# Redesigning a minibinder against a Treponema Lj965 prophage protein

The target was an Lj965 prophage protein from Treponema, and the sequence used may represent one domain of it.

Target sequence: MVYNINMSGNLSKEEIEYLLNLEKNCKSSQKYIFPSLGGKIEIELSSTDKKEDFLLDVWRSHIDLTRTKFQNRARNTIPILRLDINSAPHKNPDGVQLGGTHFHIYREGYGDKFAYPLPDEFADCKSPGEFLEKFMDYCHIIKKPIIEEDLFV

Starting binder, a helical design of 71 residues: QSARERILAAMRKLLERLAAQLDGEDRPLFERIQRAFERAANGEASDEEFLRAFAEFEDLAREFLRRKRNQ

Modelled complex:
Amino acid sequence: MVYNINMSGNLSKEEIEYLLNLEKNCKSSQKYIFPSLGGKIEIELSSTDKKEDFLLDVWRSHIDLTRTKFQNRARNTIPILRLDINSAPHKNPDGVQLGGTHFHIYREGYGDKFAYPLPDEFADCKSPGEFLEKFMDYCHIIKKPIIEEDLFV
Amino acid sequence: QSARERILAAMRKLLERLAAQLDGEDRPLFERIQRAFERAANGEASDEEFLRAFAEFEDLAREFLRRKRNQ
């Protein structure tokens, strides 16, 4: 008997591939403002076929304007992608260490604990706003939220 | 350099950018932005006072830029 222990927190390799590849659309036409120091916004998304729900999370550190995090959560709970910028260094479960700017991709059996160097798409980003735009592209967010731009750097 | 000092440096750079766009209609708003910066730059400001001053600075700077876009 195959046990499915997926209580919204455990994804198989096949499920994560499916969720990563879905086109996602912002549900609301409201305007958002890029977070201030210590701020966070959560933006509701749905897949084009409406069968899956997602969140786009955007945070800014309370102590460093350049320290930001962007995260896509599947089924409103499960982090499937996260971009950490100028954060603390990260140590993977296998012992590999990464600097403060790194990219998490959900891995069956490990959740969001594995990180990687930034994909090449981010190589030319200089500001949090540019990183966010590319992160949204990487998540396959087609109908993007309206976000008033970051004022700094 | 402390975290607060780095944030103040970023605020100063933004203030310089706003000053370059300043005209007479915007001077009262610009002066409010300057006063918010001065409160944040107060060396005796608590963390709470600093964050409140930063939030005010940011709100007013956004208003300034929105006005310039609409002129």

The site was made of target loops, with the hydrophobic Ile33, Leu37, Ile63, Leu65, Leu151 and Phe152 lying beside the polar Ser36 and acidic Glu148. The binder faced them with helices 1 and 3.

All structures and effects on binding described here were computed, and none was measured. Each design was made from the current lead, initially the starting binder, and compared with it.

## Design 1: F54Q, E58T

Both changes fell on helix 3. Binder Phe54 had packed against target Leu37, Leu65 and Phe152, while binder Glu58 had hydrogen-bonded to target Ser36 and rested against Phe152.

The modelled interface deteriorated sharply, and the changes were dropped. The binder could no longer be placed with confidence. Putting a polar amide in a hydrophobic cluster was a likely cause, although the shorter threonine may also have failed to reach the serine.

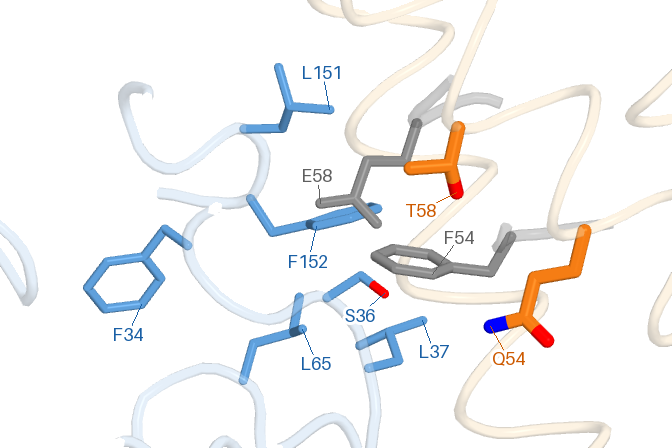
F54Q and E58T near target Ser36, Leu37, Leu65 and Phe152, with old side chains in gray, new ones in orange and target residues in blue. Throughout, dashed lines are the polar contacts of just the one model drawn; the discussion ignores those that don't recur across predictions.

## Design 2: A61L

Binder Ala61, on helix 3, had only grazed target Leu151 and was enlarged to leucine.

This change alone made the modelled interface deteriorate severely, leaving no reliable binding geometry. The light contact probably did not signal an empty pocket: a methyl group may have been about all that fitted so close to the target. Alanine was retained.

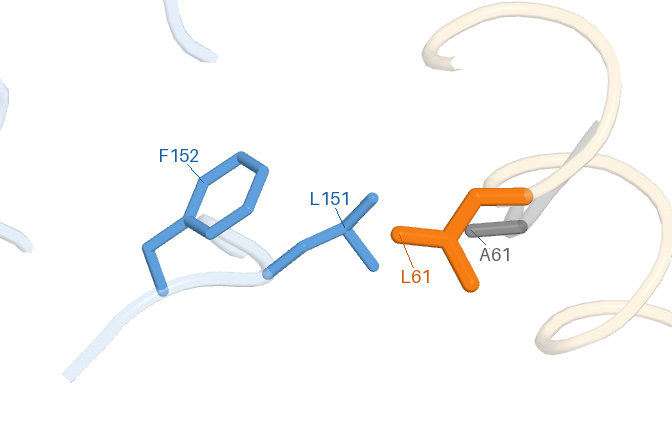
A61L laid onto the earlier design's pose, beside target Leu151 and Phe152.

## Design 3: A10K, L14A, K68R

On binder helix 1, Ala10 had brushed target Leu65 and Phe152, and Leu14 had packed against target Leu151 and Phe152. Lys68, on helix 3, had made no lasting contact.

A large deterioration of the modelled interface followed, so the current lead stood. No dependable pose emerged. Trimming the leucine plausibly removed useful packing, and the new lysine may have brought charge too near a nonpolar surface, but these effects were not separated.

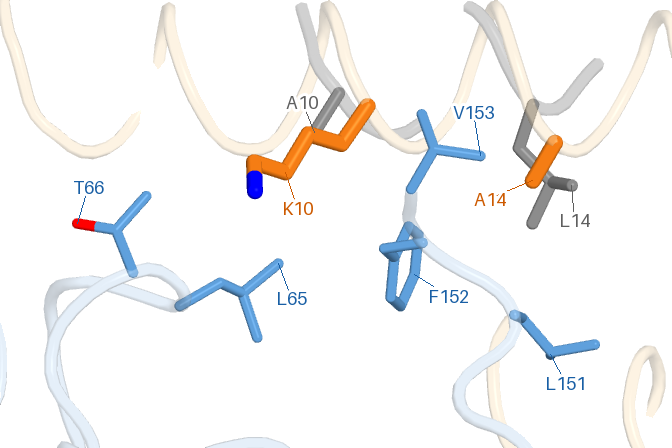
A10K and L14A with target Leu65, Thr66, Leu151 and Phe152.

## Design 4: R17I, F57V

Binder Arg17, on helix 1, had lightly touched target Leu151. Phe57, on helix 3, had leaned on target Phe152.

The modelled interface held about level, and the changes were not adopted. Neither new side chain kept a steady contact, but the pose shifted and binder Met11 came to pack against target Phe152. The methionine may have made up for the missing ring, which would explain why an interface residue could be lost at so little cost.

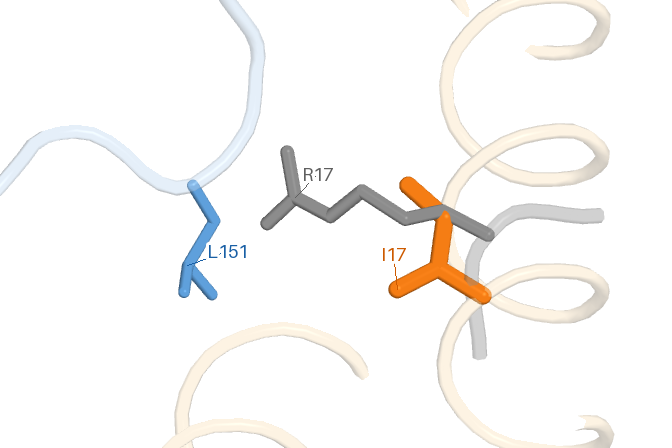
R17I beside target Leu151.

## Design 5: F54Y, E58L, R66E

Along helix 3, binder Phe54 had sat among target Leu37, Leu65 and Phe152, Glu58 had hydrogen-bonded to target Ser36, and Arg66 had formed a salt bridge with target Glu148.

The modelled interface deteriorated greatly, and the design was set aside without a trustworthy pose. Each change carried a possible cost: a hydroxyl in a nonpolar patch, a lost hydrogen bond, or an acid facing another acid.

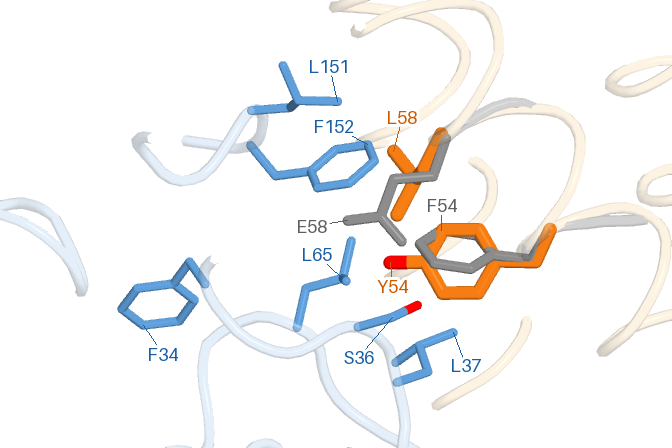
F54Y and E58L overlaid on the earlier pose, with target Ser36, Leu37, Leu65 and Phe152.

## Design 6: I7F, L14M, R62F

On helix 1, binder Ile7 had contacted target Leu37, Ile63 and Leu65, and Leu14 had met target Leu151 and Phe152. On helix 3, Arg62 had packed against target Ile33 and Leu151, paired with Glu148 and hydrogen-bonded to the Glu149 backbone.

Together the changes caused a steep deterioration of the modelled interface and were discarded. The binder's placement became uncertain. Phenylalanine could not supply arginine's polar bonds, and the reshaped helix 1 side chains may also have fitted poorly.

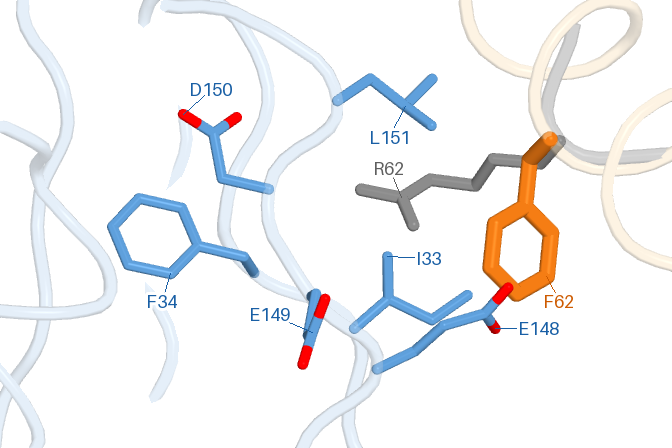
R62F laid onto the earlier pose, near target Ile33, Glu148, Glu149 and Leu151.

## Design 7: R32Q, F54Y, D59S

Binder Arg32, on helix 2, and Asp59, on helix 3, had no persistent target partners. Binder Phe54 had occupied the patch formed by target Leu37, Leu65 and Phe152.

The modelled interface deteriorated, leaving the current lead in place. New contacts could not be assigned reliably. Tyrosine was the likeliest cause, since it alone replaced a contacting residue and a hydroxyl is costly to bury, but indirect effects of the other changes remained possible.

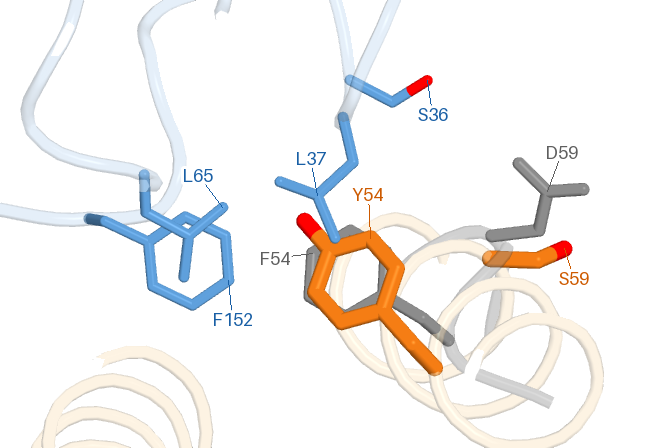
F54Y and D59S with target Ser36, Leu37, Leu65 and Phe152.

## Design 8: M11L, R66Y

Binder Met11, on helix 1, had just reached target Phe152, and Arg66, on helix 3, had made a salt bridge to target Glu148.

With this pair the modelled interface deteriorated, and neither change was kept. The prediction gave no settled arrangement. Tyrosine removed a complementary charge, and branched leucine may have adapted less readily than flexible methionine. Either could have been responsible.

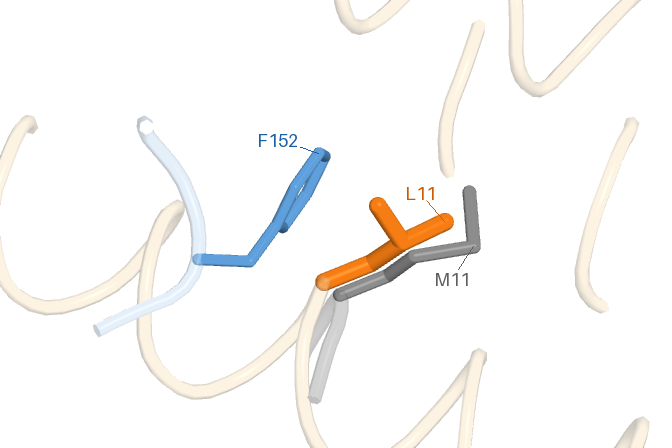
M11L beside target Phe152.

## Design 9: F50V, R52A, E58A

These changes all shortened side chains on binder helix 3. Phe50 had grazed target Leu37, Arg52 had lacked a steady partner, and Glu58 had engaged target Ser36 and Phe152.

The result was a deterioration of the modelled interface, and the current lead was retained. No convincing pose was found. Losing the hydrogen bond to the serine was a reasonable explanation, though removing the ring at position 50 might also have loosened the binder's own packing.

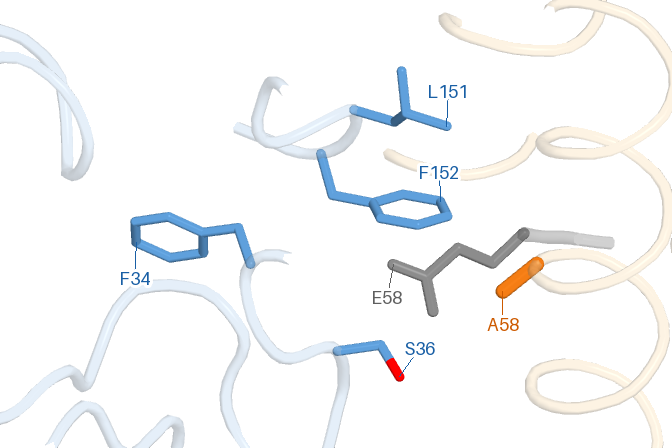
E58A with target Phe34, Ser36, Leu151 and Phe152.

## Design 10: R62N

Binder Arg62 was replaced by asparagine. It had lain against target Ile33 and Leu151 while making polar bonds to Glu148 and the Glu149 backbone.

The modelled interface deteriorated markedly, with no secure placement of the binder, and arginine stayed. This single change showed that polarity alone was not enough here. Asparagine is short and neutral, so it probably lacked the reach, the charge or both.

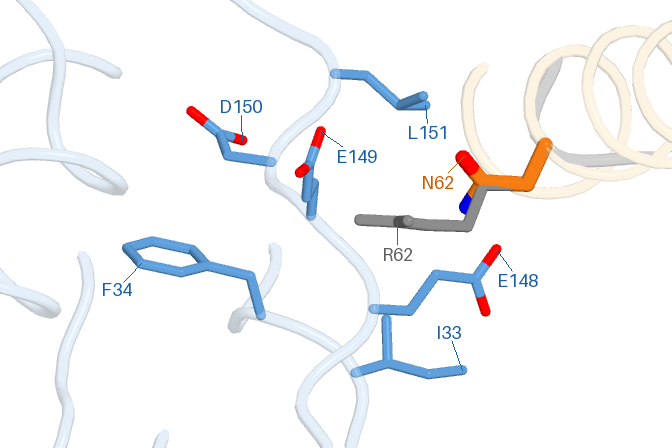
R62N superimposed on the earlier pose, with target Ile33, Glu148, Glu149 and Leu151.

## Design 11: E58D

This change kept the charge of binder Glu58 but removed a methylene group. The glutamate had hydrogen-bonded to target Ser36 and packed against both that residue and Phe152.

The modelled interface deteriorated and the pose became unreliable, so glutamate was kept. Because charge was conserved, geometry seemed to matter: the longer side chain probably reached the serine while laying its carbons against the aromatic ring. Aspartate's weaker preference for helices may have contributed.

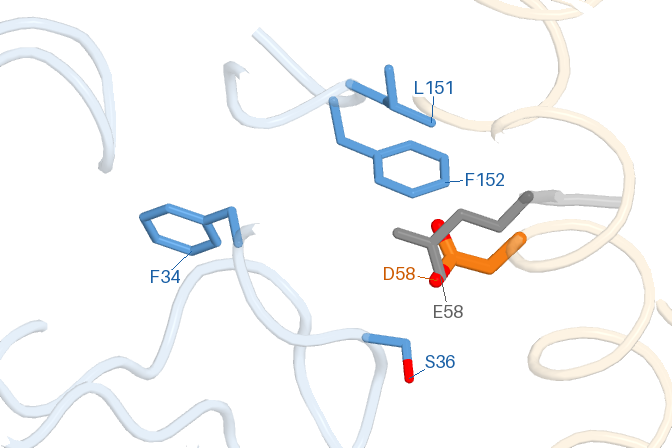
E58D near target Phe34, Ser36, Leu151 and Phe152.

## Design 12: A9E, D47E

Glutamate replaced binder Ala9, on helix 1, and Asp47, on helix 3. Neither had been in steady contact with the target.

The modelled interface improved, and this design became the current lead. The pose shifted, and binder Arg17 gained a hydrogen bond to the backbone of target Leu151. Neither glutamate found a lasting partner, so their own contacts did not explain the gain. An indirect effect on helix stability or orientation was possible.

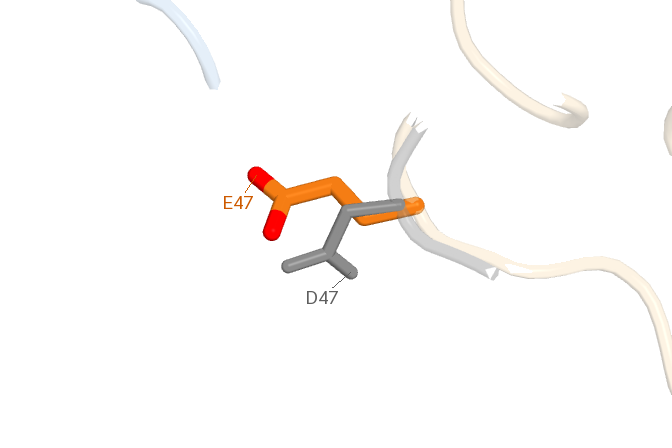
D47E on the binder, with no target residue close enough to be drawn.

## Design 13: L14Y, F54M, R62L

Binder Leu14 had packed against target Leu151 and Phe152, and binder Phe54 against target Leu37, Leu65 and Phe152. Binder Arg62 had combined packing on target Ile33 and Leu151 with polar bonds to Glu148 and Glu149.

The modelled interface deteriorated heavily, and none of these changes went forward. No credible complex was predicted. All the replacements offered nonpolar surface, which suggested that this region also required particular shapes, or the arginine's charge.

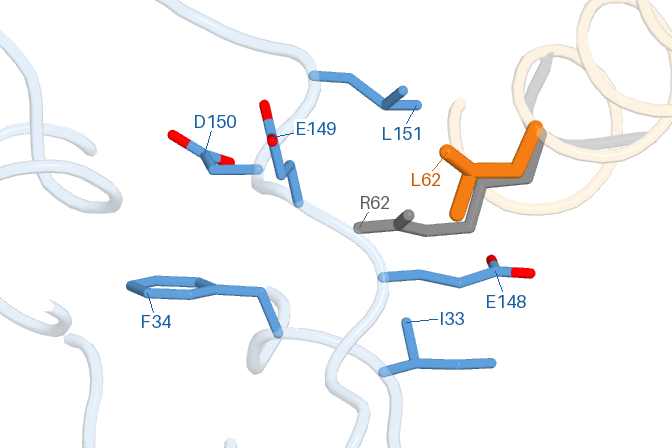
R62L placed on the earlier pose, beside target Ile33, Glu148, Glu149 and Leu151.

## Design 14: A3P, I7T, L51V

Near the start of helix 1, binder Ala3 had touched target Ile63, and Ile7 had packed against target Leu37, Ile63 and Leu65. Leu51, on helix 3, had rested on target Leu37.

The modelled interface improved greatly, and all three changes entered the current lead. Binder Thr7 hydrogen-bonded to the backbone of target Ile63 and Leu65 while still packing against Leu65. Pro3 met target Asp64, and Val51 only brushed target Ile63.

Elsewhere, binder Arg6 gained a salt bridge to target Asp64 and packing on Thr66, and the previously introduced Glu47 reached target Ile63. Binder Glu58 stopped packing on target Ser36 but also escaped the like charge of Asp150, while binder Arg62 lost contact with target Ile33.

Threonine plausibly suited this loop because its hydroxyl could satisfy exposed backbone while its methyl preserved nonpolar contact. Proline, for its part, is often tolerated in a helix's first turn. No change was tested alone, so the credit belonged to the set.

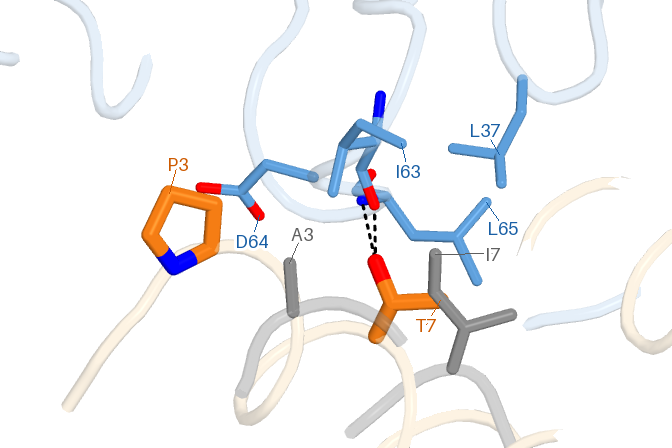
I7T and A3P with target Leu37, Ile63, Asp64 and Leu65.

## Design 15: R6Y, R17V, F54Y

In the current lead, binder Arg6 had paired with target Asp64 and touched Thr66, and Arg17 had hydrogen-bonded to the target's Leu151 backbone. Binder Phe54 had remained against target Leu37, Leu65 and Phe152.

The modelled interface deteriorated substantially, and the design was dropped. Tyr6 and Val17 made no stable target contacts. Tyr54 kept the old ring's partners and added target Ser36. Binder Val51 reached target His62, while Glu58 traded packing on target Phe152 for Ser36 and again approached the acidic Asp150. The lost arginine bonds and renewed repulsion probably outweighed any added packing.

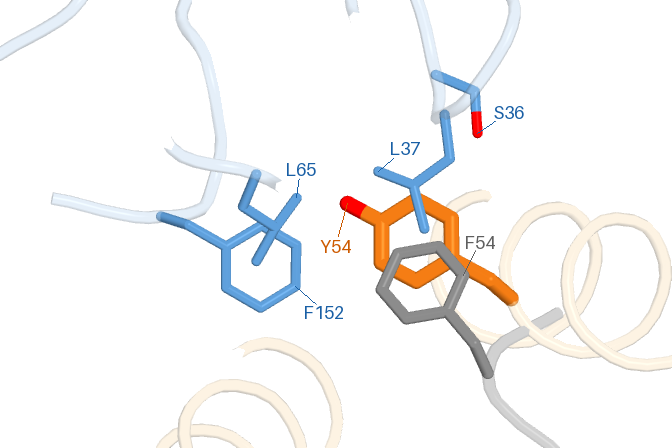
F54Y among target Ser36, Leu37, Leu65 and Phe152.

## Design 16: L14V, F50V, V51L

Binder Leu14 had covered target Leu151 and Phe152. On helix 3, Phe50 by now packed against target Ile63, which Val51 touched only lightly. V51L restored the starting residue.

A severe deterioration of the modelled interface left the current lead unchanged. The binding mode was uncertain. The smaller valines may have withdrawn packing from both sides of the site, and valine also favors helices less than leucine does. The reversion's own effect could not be judged.

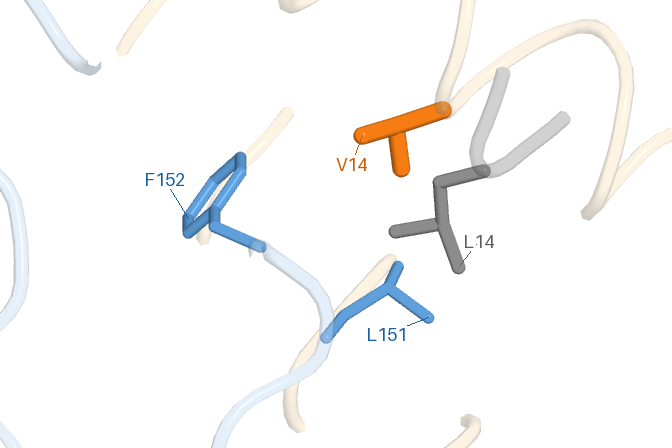
L14V beside target Leu151 and Phe152.

## Design 17: A10L

Binder Ala10, on helix 1, had made only glancing contact with target Leu65 and Phe152 and was enlarged to leucine.

The modelled interface improved, and the change was carried forward. Leu10 packed against target Leu65 and Thr66, apparently filling space that alanine had left open. The same substitution had been costly at binder position 61, so a light contact did not by itself reveal whether there was room to grow.

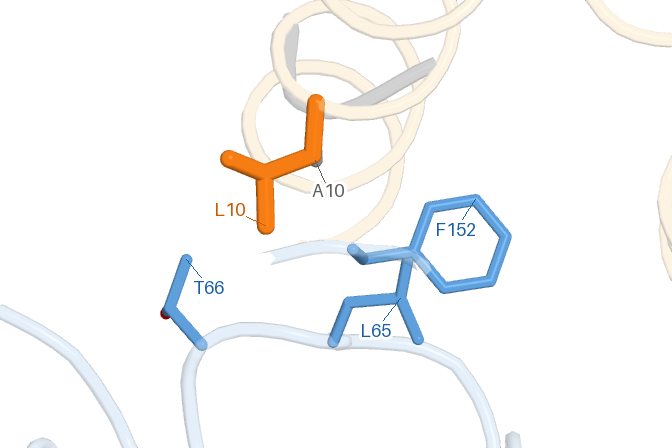
A10L with target Leu65, Thr66 and Phe152.

## The final design

Design 17 was the best overall, with a confidently predicted interface that was greatly improved over the start. It carried A3P, I7T, A9E, A10L, D47E and L51V.

Final sequence: QSPRERTLELMRKLLERLAAQLDGEDRPLFERIQRAFERAANGEASEEEFVRAFAEFEDLAREFLRRKRNQ

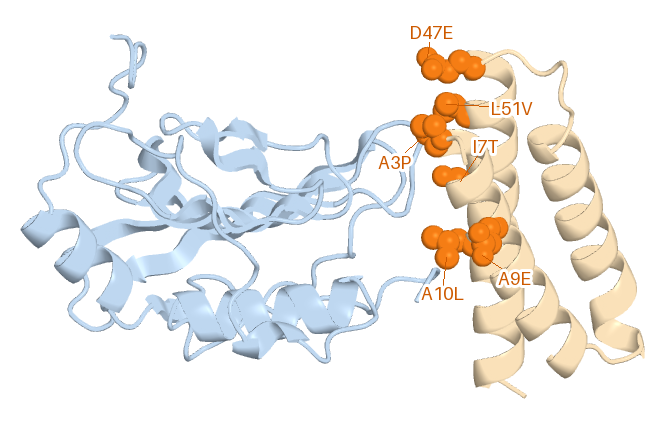
The whole final complex, with the target in pale blue, the binder in pale orange and side chains that differ from the start as orange spheres.

## What this target wants from a binder

The predictions favored a closely fitted hydrophobic center. Binder Phe54 lay against target Leu37, Leu65 and Phe152, binder Leu14 against target Leu151 and Phe152, and binder Leu10 against target Leu65 and Thr66. Binder Phe57 also met target Phe152 but appeared more replaceable.

Along the target loop from Ile63 to Thr66, they favored mixed chemistry on the binder: a small hydroxyl-bearing Thr7 for the backbone, a positive Arg6 for target Asp64, and packing from Pro3, Glu47 and Phe50. The support for these came from combined changes.

On helix 3, single changes supported long charged side chains at positions 58 and 62. Binder Glu58 hydrogen-bonded to target Ser36 and packed against Phe152. Binder Arg62 retained only its packing on target Leu151 in the final model, so the starting salt bridges to target Glu148 did not appear essential there.

The predictions argued most directly against shortening binder Glu58 or Arg62 and against adding bulk at Ala61. Every design that replaced binder Leu14 or Phe54 also had a poorer modelled interface, even with similar residues such as methionine or tyrosine, although other changes always accompanied those replacements.